# Mutations in a minibinder designed against lactoylglutathione lyase

The starting design was a helical minibinder of 92 residues, modelled with its first helix lying against an aromatic surface of lactoylglutathione lyase.

Target sequence: MKNRVTGLGGFFFKTKNPKALKEWYKNHLGLPTDDYGCTFWWKDKRGSSCSTQWSPLKENTEYFQPSDKQFMMNFRVENLTELLKTLKKEGVTIIGKVEEYEYGKFGWIMDLEGNKIELWEPVDKAFL

Starting design: GARRRLYYRYLQASFHAPYFFARLRRGSPDEISLMRAMRDLDRLSRRFLTEGAAAVDEIEAVVRENADLLRSASPSFARFMEALIEEMRAVA

In silico complex, binder last:
């Protein structure tokens, strides 16, 4: 497995005032924000459309539990089931079970510093 | 409590809301309607914590008014909301 992660799928972080922060980023950096943050569209080396989500969240969100950290990253992966089998054998903590939706499969792990990481096997056709 | 647990289940399911918009044209009537529906559901699901059954009635109305749009945008979320409404009523 040459590369397990194929790209950044998301960056989610806590903020005191998500609405004001999104407006700051819109006004000063030109981010096309909506109620949920900003979706960055890009093309991979094969020309396929890919997305990365940037989302400010209220400080009281529990999405990152059991992590105490102020952020959670989402990494795009090619084959989630195979990767989780490999990570388990390598001693990586797996959090919960794989969840499947029409836009892909999601799994969660904990890194060595207690950051929760969301792993996403996308279904690109759901976005095109 | 039971209300808080159901509210957090809504938050977890709606965390993926950006994916519901993936194939909608920016500024289209469907994109505008879905954004409005999601804003209403977010607000009403929080109000469920204090208002119980009255909020559930409003949540159900939003889901019914937007049933085809929600199902088209995310079949998984549409099914989740139908089940959540039943659970919310049971504990309201």
């Amino acid at each position: 497995m040459k590369n397990r992660v194929t790209g950044l799928g998301g960056f989610f972080f806590k903020t005191k005032n998500p609405k004001a922060l999104k407006e700051w980023y819109k006004n000063h950096l030109g981010l096309p924000t909506d109620d949920y943050g900003c979706t960055f569209w890009w093309k991979d080396k094969r020309g396929s459309s890919c997305s990365t989500q940037w989302s400010p969240l209220k400080e009281n969100t529990e999405y990152f539990q059991p992590s105490d950290k102020q952020f959670m990253m989402n990494f795009r992966v090619e084959n989630l089931t195979e990767l989780l089998k490999t990570l388990k054998k390598e001693g990586v903590t797996i959090i919960g079970k794989v969840e499947e939706y029409e836009y892909g499969k999601f799994g969660w792990i904990m890194d060595l510093e207690g950051n929760k990481i969301e792993l996403w096997e996308p279904v690109d056709k759901a976005f095109l | 409590g039971a209300r808080r647990r159901l509210y957090y289940r809504y938050l977890q399911a709606s965390f993926h809301a950006p994916y519901f918009f993936a194939r909608l044209r920016r500024g289209s009537p469907d994109e505008i309607s879905l954004m409005r529906a999601m804003r209403d559901l977010d607000r009403l699901s929080r109000r469920f914590l204090t208002e119980g059954a009255a909020a559930v009635d409003e949540i159900e109305a939003v889901v019914r008014e937007n049933a085809d749009l929600l199902r088209s945008a995310s079949p998984s979320f549409a099914r989740f909301m139908e089940a959540l409404i039943e659970e919310m009523r049971a504990v309201a």

Binder residues F15 to F21 met target side chains including Y36, Y63, Y103, F106 and W120. Helix 2 faced the acidic target loop carrying D34 and D35, while binder S74 and S76 hydrogen-bonded to target E102. All structures and binding outcomes here were predicted by computer, and none was measured.

## Step 1: M35R

M35R made predicted binding stronger and was kept, giving a new working design. The helix 2 methionine had rested against target D34, D35 and Y36, whereas arginine formed a salt bridge with D34. A positive charge probably suited this acidic loop better. Elsewhere, binder R23 gained contacts with target E102 and Y103.

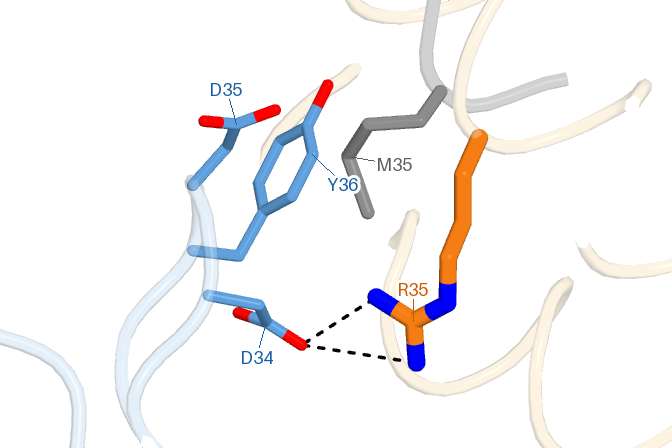
M35R, with the old side chain in gray, the new one in orange, and target D34, D35 and Y36 in blue. In every panel, a dashed line is a polar contact in that particular model; only those that persist from model to model count as bonds in the text.

## Step 2: R23Q

R23Q scored far below the working design. The helix 1 arginine had touched target E102 and Y103 and hydrogen-bonded to the E102 backbone. The variant could not be placed reliably, so a need for arginine's reach or charge remained an inference.

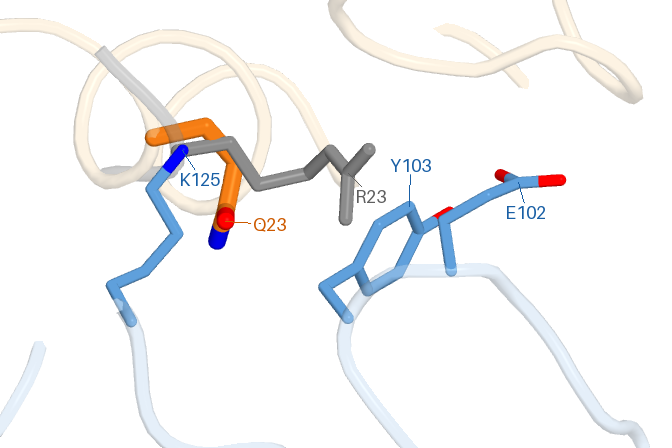
R23Q laid onto the earlier pose, with target E102, Y103 and K125.

## Step 3: R25E

R25E left predicted binding about the same and was not kept. The binder's loop arginine had no steady partner, while glutamate reached target F127. That gain may have been offset as binder Y19 parted from target F106 and binder R23 lost its backbone hydrogen bond.

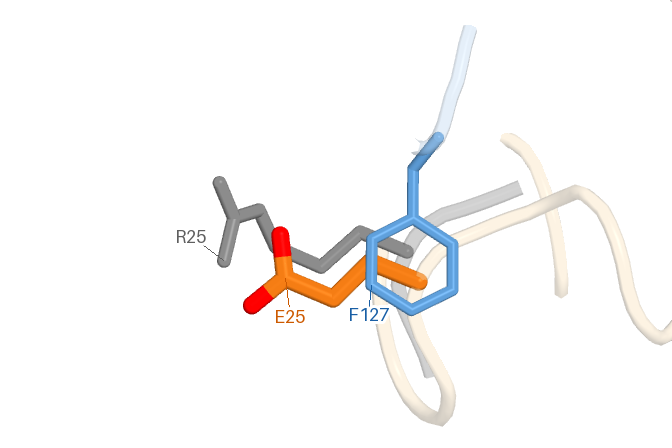
R25E beside target F127.

## Step 4: R25A/R35V

The R25A/R35V variant was a much poorer predicted binder. Position 25 made no lasting contact before or after. Valine at 35 touched target Y36 in place of the salt bridge to D34, and the binder shifted. Losing that bridge was the likelier cause, although the mutations were not separated.

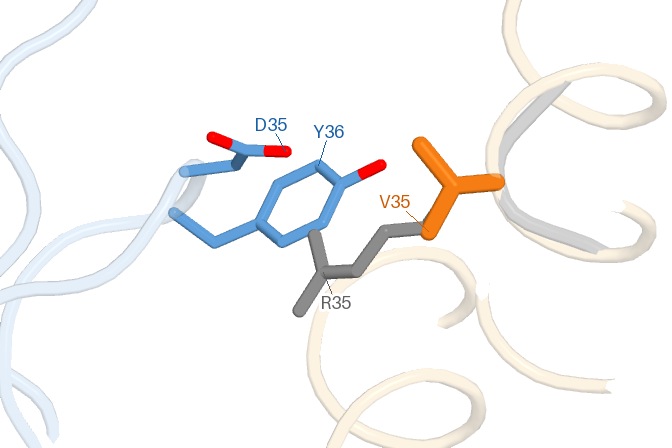
R35V with target D35 and Y36, the old binder laid onto the new pose.

## Step 5: F15L/R26N

Together, F15L/R26N scored above the working design, and both were carried forward. In helix 1, leucine kept phenylalanine's hydrophobic contacts with target L57 and Y63 but not F12. In the loop, asparagine gave up arginine's contact with target W41. Binder Q12 newly met target Y63, but the contacts did not clearly explain the gain, and neither mutation could be credited alone.

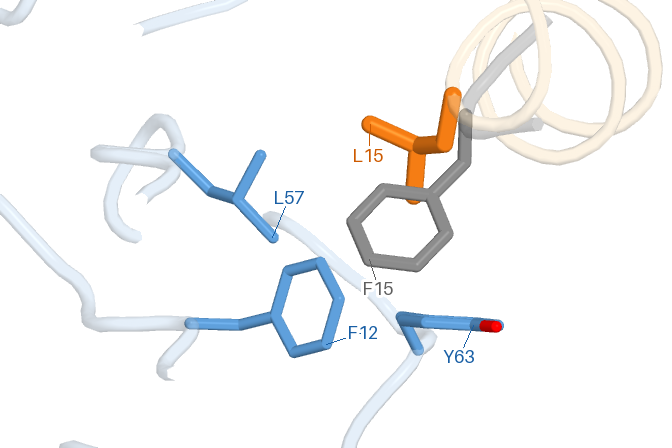
F15L among target F12, L57 and Y63.

## Step 6: D42L

D42L was predicted to be severely damaging. The helix 2 aspartate had hydrogen-bonded to target Y36, which a leucine side chain cannot do. Leucine found no steady partner and the binder moved, suggesting that the bond helped to position it.

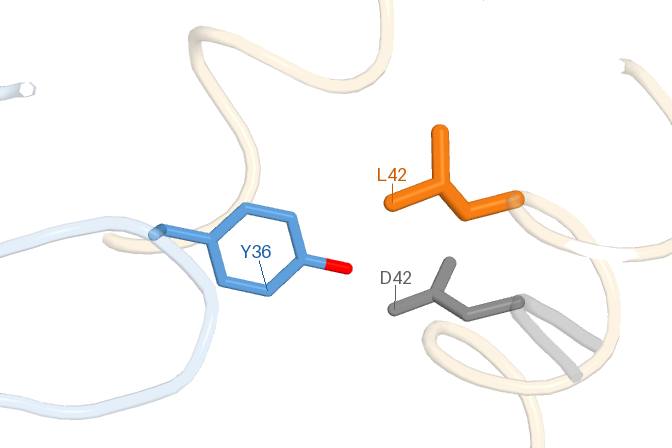
D42L next to target Y36.

## Step 7: A22Y

With A22Y, predicted binding was much weaker. The helix 1 alanine had sat against target W41, and tyrosine also reached T39 and F127. However, the pose shifted and binder Y8 lost its hydrogen bond to target N60. The ring was probably too bulky for the original fit.

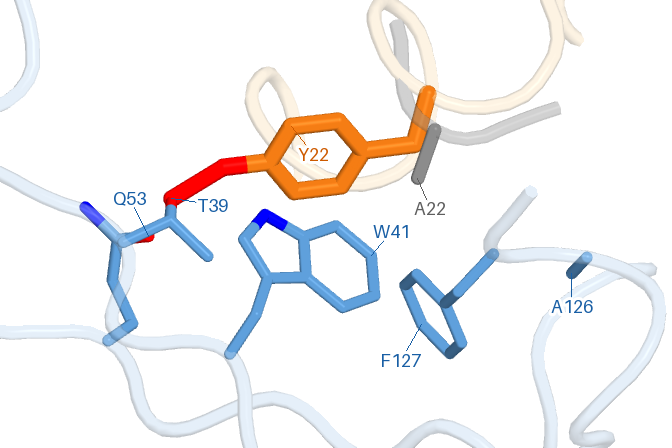
A22Y with target T39, W41 and F127.

## Step 8: R23Q

R23Q, now made in the design carrying F15L/R26N, again scored far below the working design. No dependable pose emerged. Here the arginine had only leaned against target E102, so loss of its backbone hydrogen bond could not explain both results. Its length or its charge near the glutamate may have mattered more.

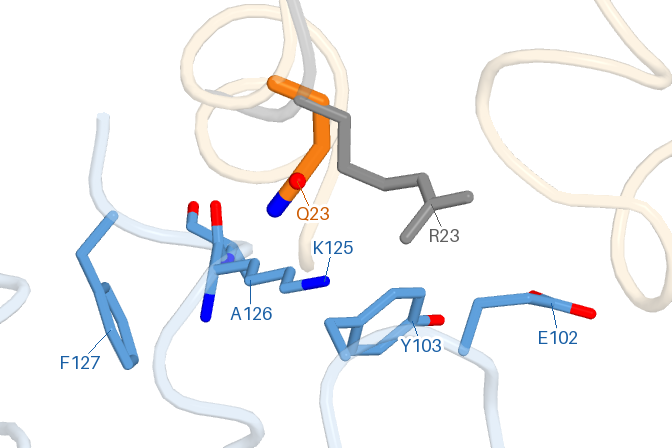
R23Q superimposed on the earlier pose, near target E102, Y103 and F127.

## Step 9: S14Y/H16R

S14Y/H16R gave a poorer predicted binder. In helix 1, tyrosine lay against target Y36, which serine had only grazed. Arginine formed a salt bridge with target E99 and a hydrogen bond to Y101, but lacked histidine's hydrogen bond to Y103 and contact with F106. Binder D42 also lost its bond to target Y36. These losses may have outweighed the gains, with either mutation potentially responsible.

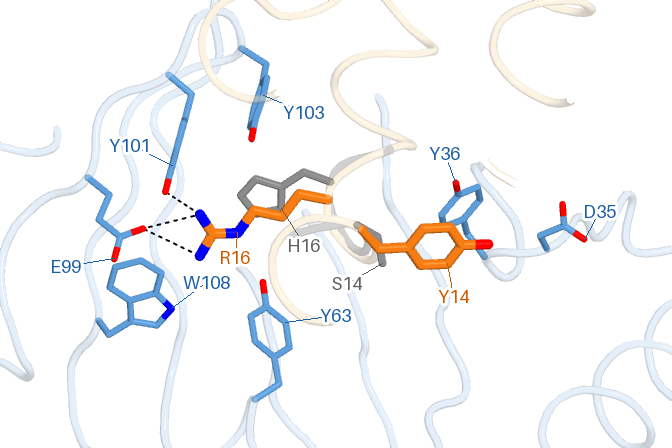
S14Y/H16R with target Y36, E99, Y101 and Y103.

## Step 10: L15Y/F21S

Predicted binding was weaker after L15Y/F21S, both in helix 1. Tyrosine met target L57 and Y63 as leucine had, while serine lost phenylalanine's contact with target Y36. Removing that aromatic contact was a plausible cause, though a cost from the larger residue at 15 could not be excluded.

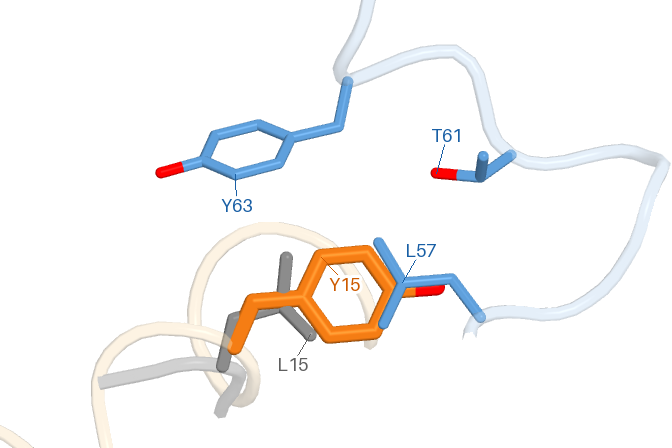
L15Y beside target L57, T61 and Y63.

## Step 11: A17T

A17T scored far below the working design. The helix 1 alanine had lain directly against target Y36, and the variant had no well-defined placement. Threonine's branched side chain may have crowded the ring or strained the helix.

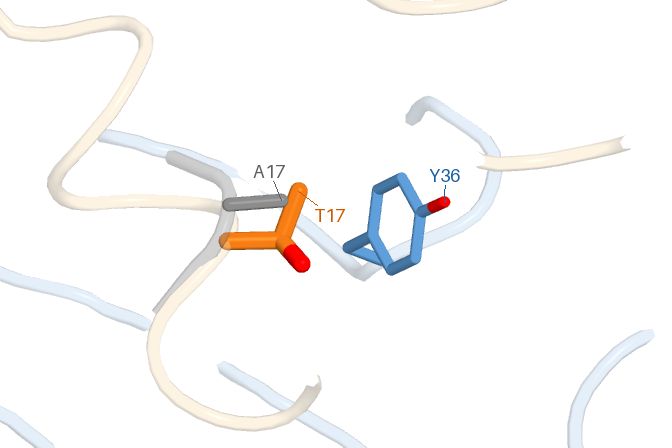
A17T and target Y36.

## Step 12: Y19M/F21Y

The pair Y19M/F21Y was predicted to be highly damaging. Binder Y19 had nestled among target Y103, F106 and W120, and binder F21 against target Y36. The mutations removed a ring at one site and added a hydroxyl at the other, but the modelled complex was too uncertain to show which mattered.

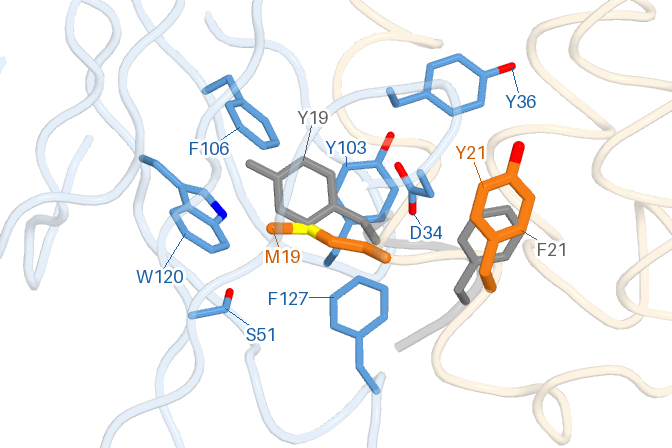
Y19M/F21Y with target Y36, Y103, F106 and W120.

## Step 13: S14T

S14T made predicted binding far weaker. Serine had only brushed target Y36, and the variant could not be positioned with confidence. So slight a contact did not explain the loss, although an added methyl group might fit poorly here.

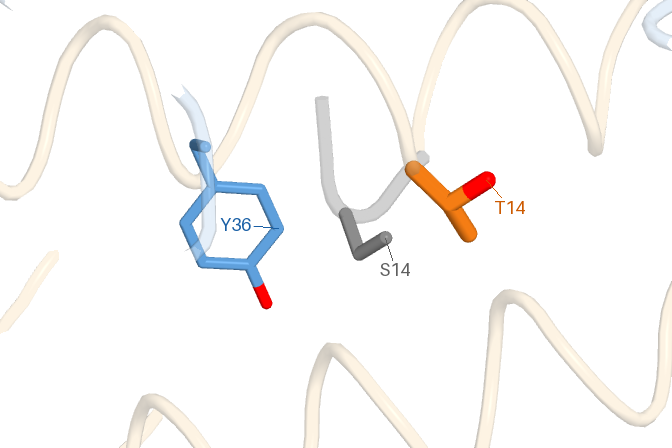
S14T near target Y36.

## Step 14: Y19L

Y19L produced a far poorer predicted binder. It adopted a different pose, with leucine meeting target F12, Y36, Q53, S55 and Y63 instead of Y103, F106 and W120. Hydrophobicity alone was apparently insufficient to hold tyrosine's site.

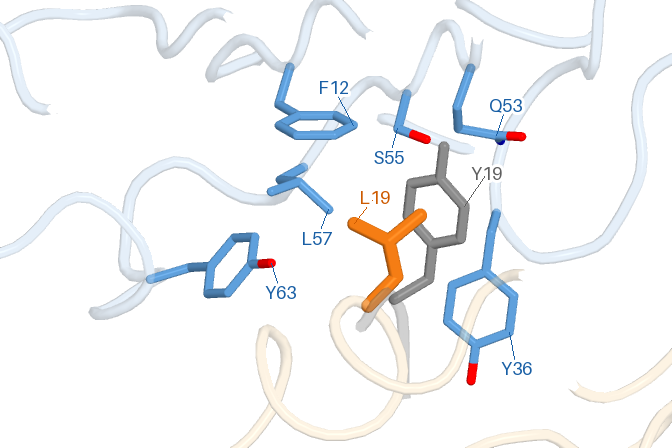
Y19L with target F12, Y36, Q53 and Y63, the old binder laid onto the new pose.

## Step 15: Q12R

Q12R was predicted to be advantageous and joined the working design. The helix 1 arginine preserved glutamine's contact with target Y63 and added a salt bridge to E99. Binder R23 also regained its hydrogen bond to the target E102 backbone. The benefit probably came from pairing charges without sacrificing existing packing.

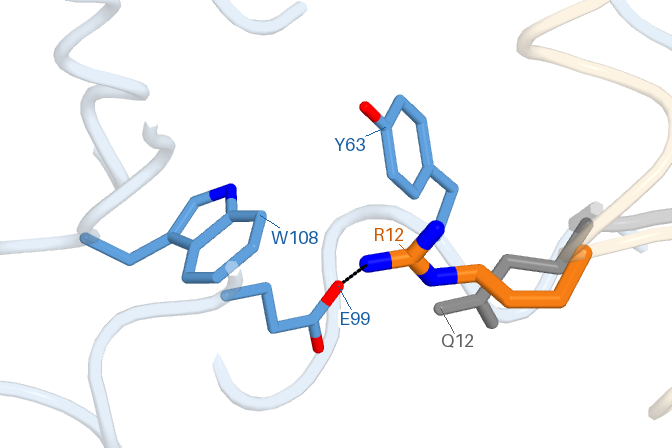
Q12R with target Y63, E99 and W108.

## Step 16: A22P/R39M

A22P/R39M scored far below the new working design. Proline retained alanine's contact with target W41, while methionine in helix 2 touched target D35 without arginine's salt bridge. The lost charge, distortion of helix 1 by proline, or both could have been responsible.

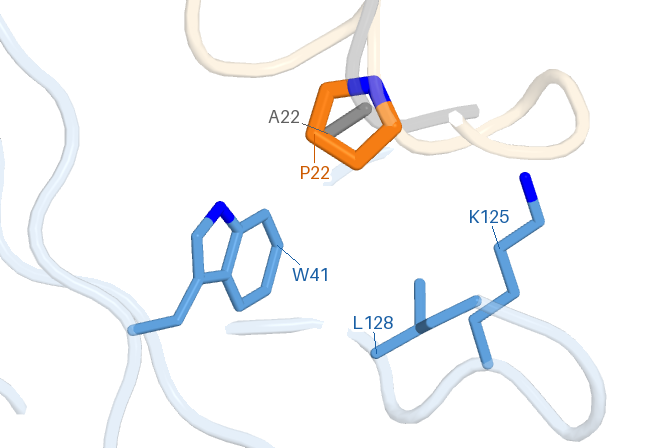
A22P with target W41, K125 and L128.

## Step 17: Y19Q

Predicted binding was far weaker with Y19Q, and no trustworthy pose was obtained. Polar, flexible glutamine presumably could not replace a flat ring among target Y103, F106 and W120. Like methionine and leucine, it also lacked tyrosine's hydroxyl.

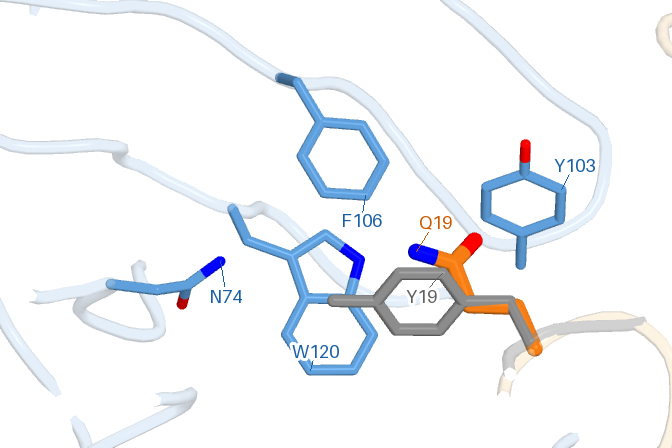
Y19Q laid onto the earlier pose, with target N74, Y103, F106 and W120.

## Step 18: R39N

The R39N variant was a much poorer predicted binder. Asparagine hydrogen-bonded to target D35 where arginine had formed a salt bridge. As with methionine, contact survived while the charge was lost, suggesting that the charge pairing was what counted.

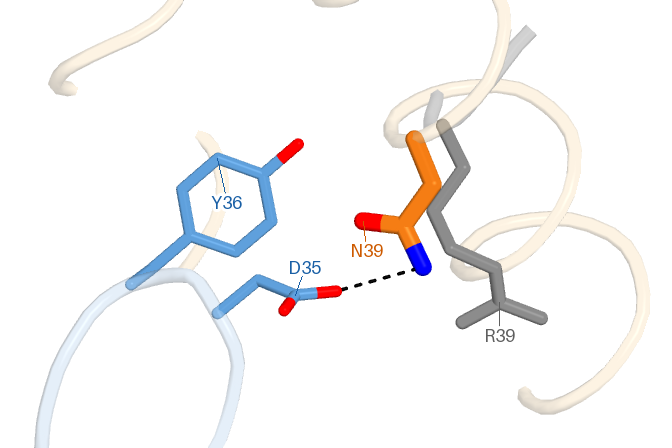
R39N beside target D35 and Y36.

## The final design and what the target favors

The best design carried Q12R/F15L/R26N/M35R. It scored far above the starting design, and its interface was predicted with confidence.

Final design: GARRRLYYRYLRASLHAPYFFARLRNGSPDEISLRRAMRDLDRLSRRFLTEGAAAVDEIEAVVRENADLLRSASPSFARFMEALIEEMRAVA

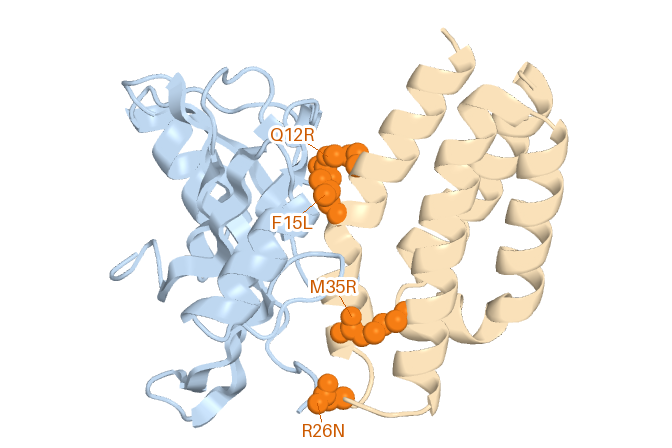
The whole final complex, with the target in pale blue, the binder in pale orange, and side chains that differ from the start as orange spheres.

The predictions favored a helix 1 closely fitted to the target's aromatic surface. On the binder, this meant tyrosine at 19 against target Y103, F106 and W120, small S14 and A17 beside target Y36, and small A22 against target W41. Binder L15, H16, F21 and N26 also belonged to the preferred design, though they were tested only in paired mutations.

Around that core, the models preferred arginines at binder positions 12, 23, 35 and 39, facing target E99, E102, D34 and D35 respectively, and an aspartate at 42 to hydrogen-bond with target Y36. They argued against neutralizing those charges, enlarging the small residues or replacing Y19 with a nonaromatic side chain, even when the replacement made new contacts.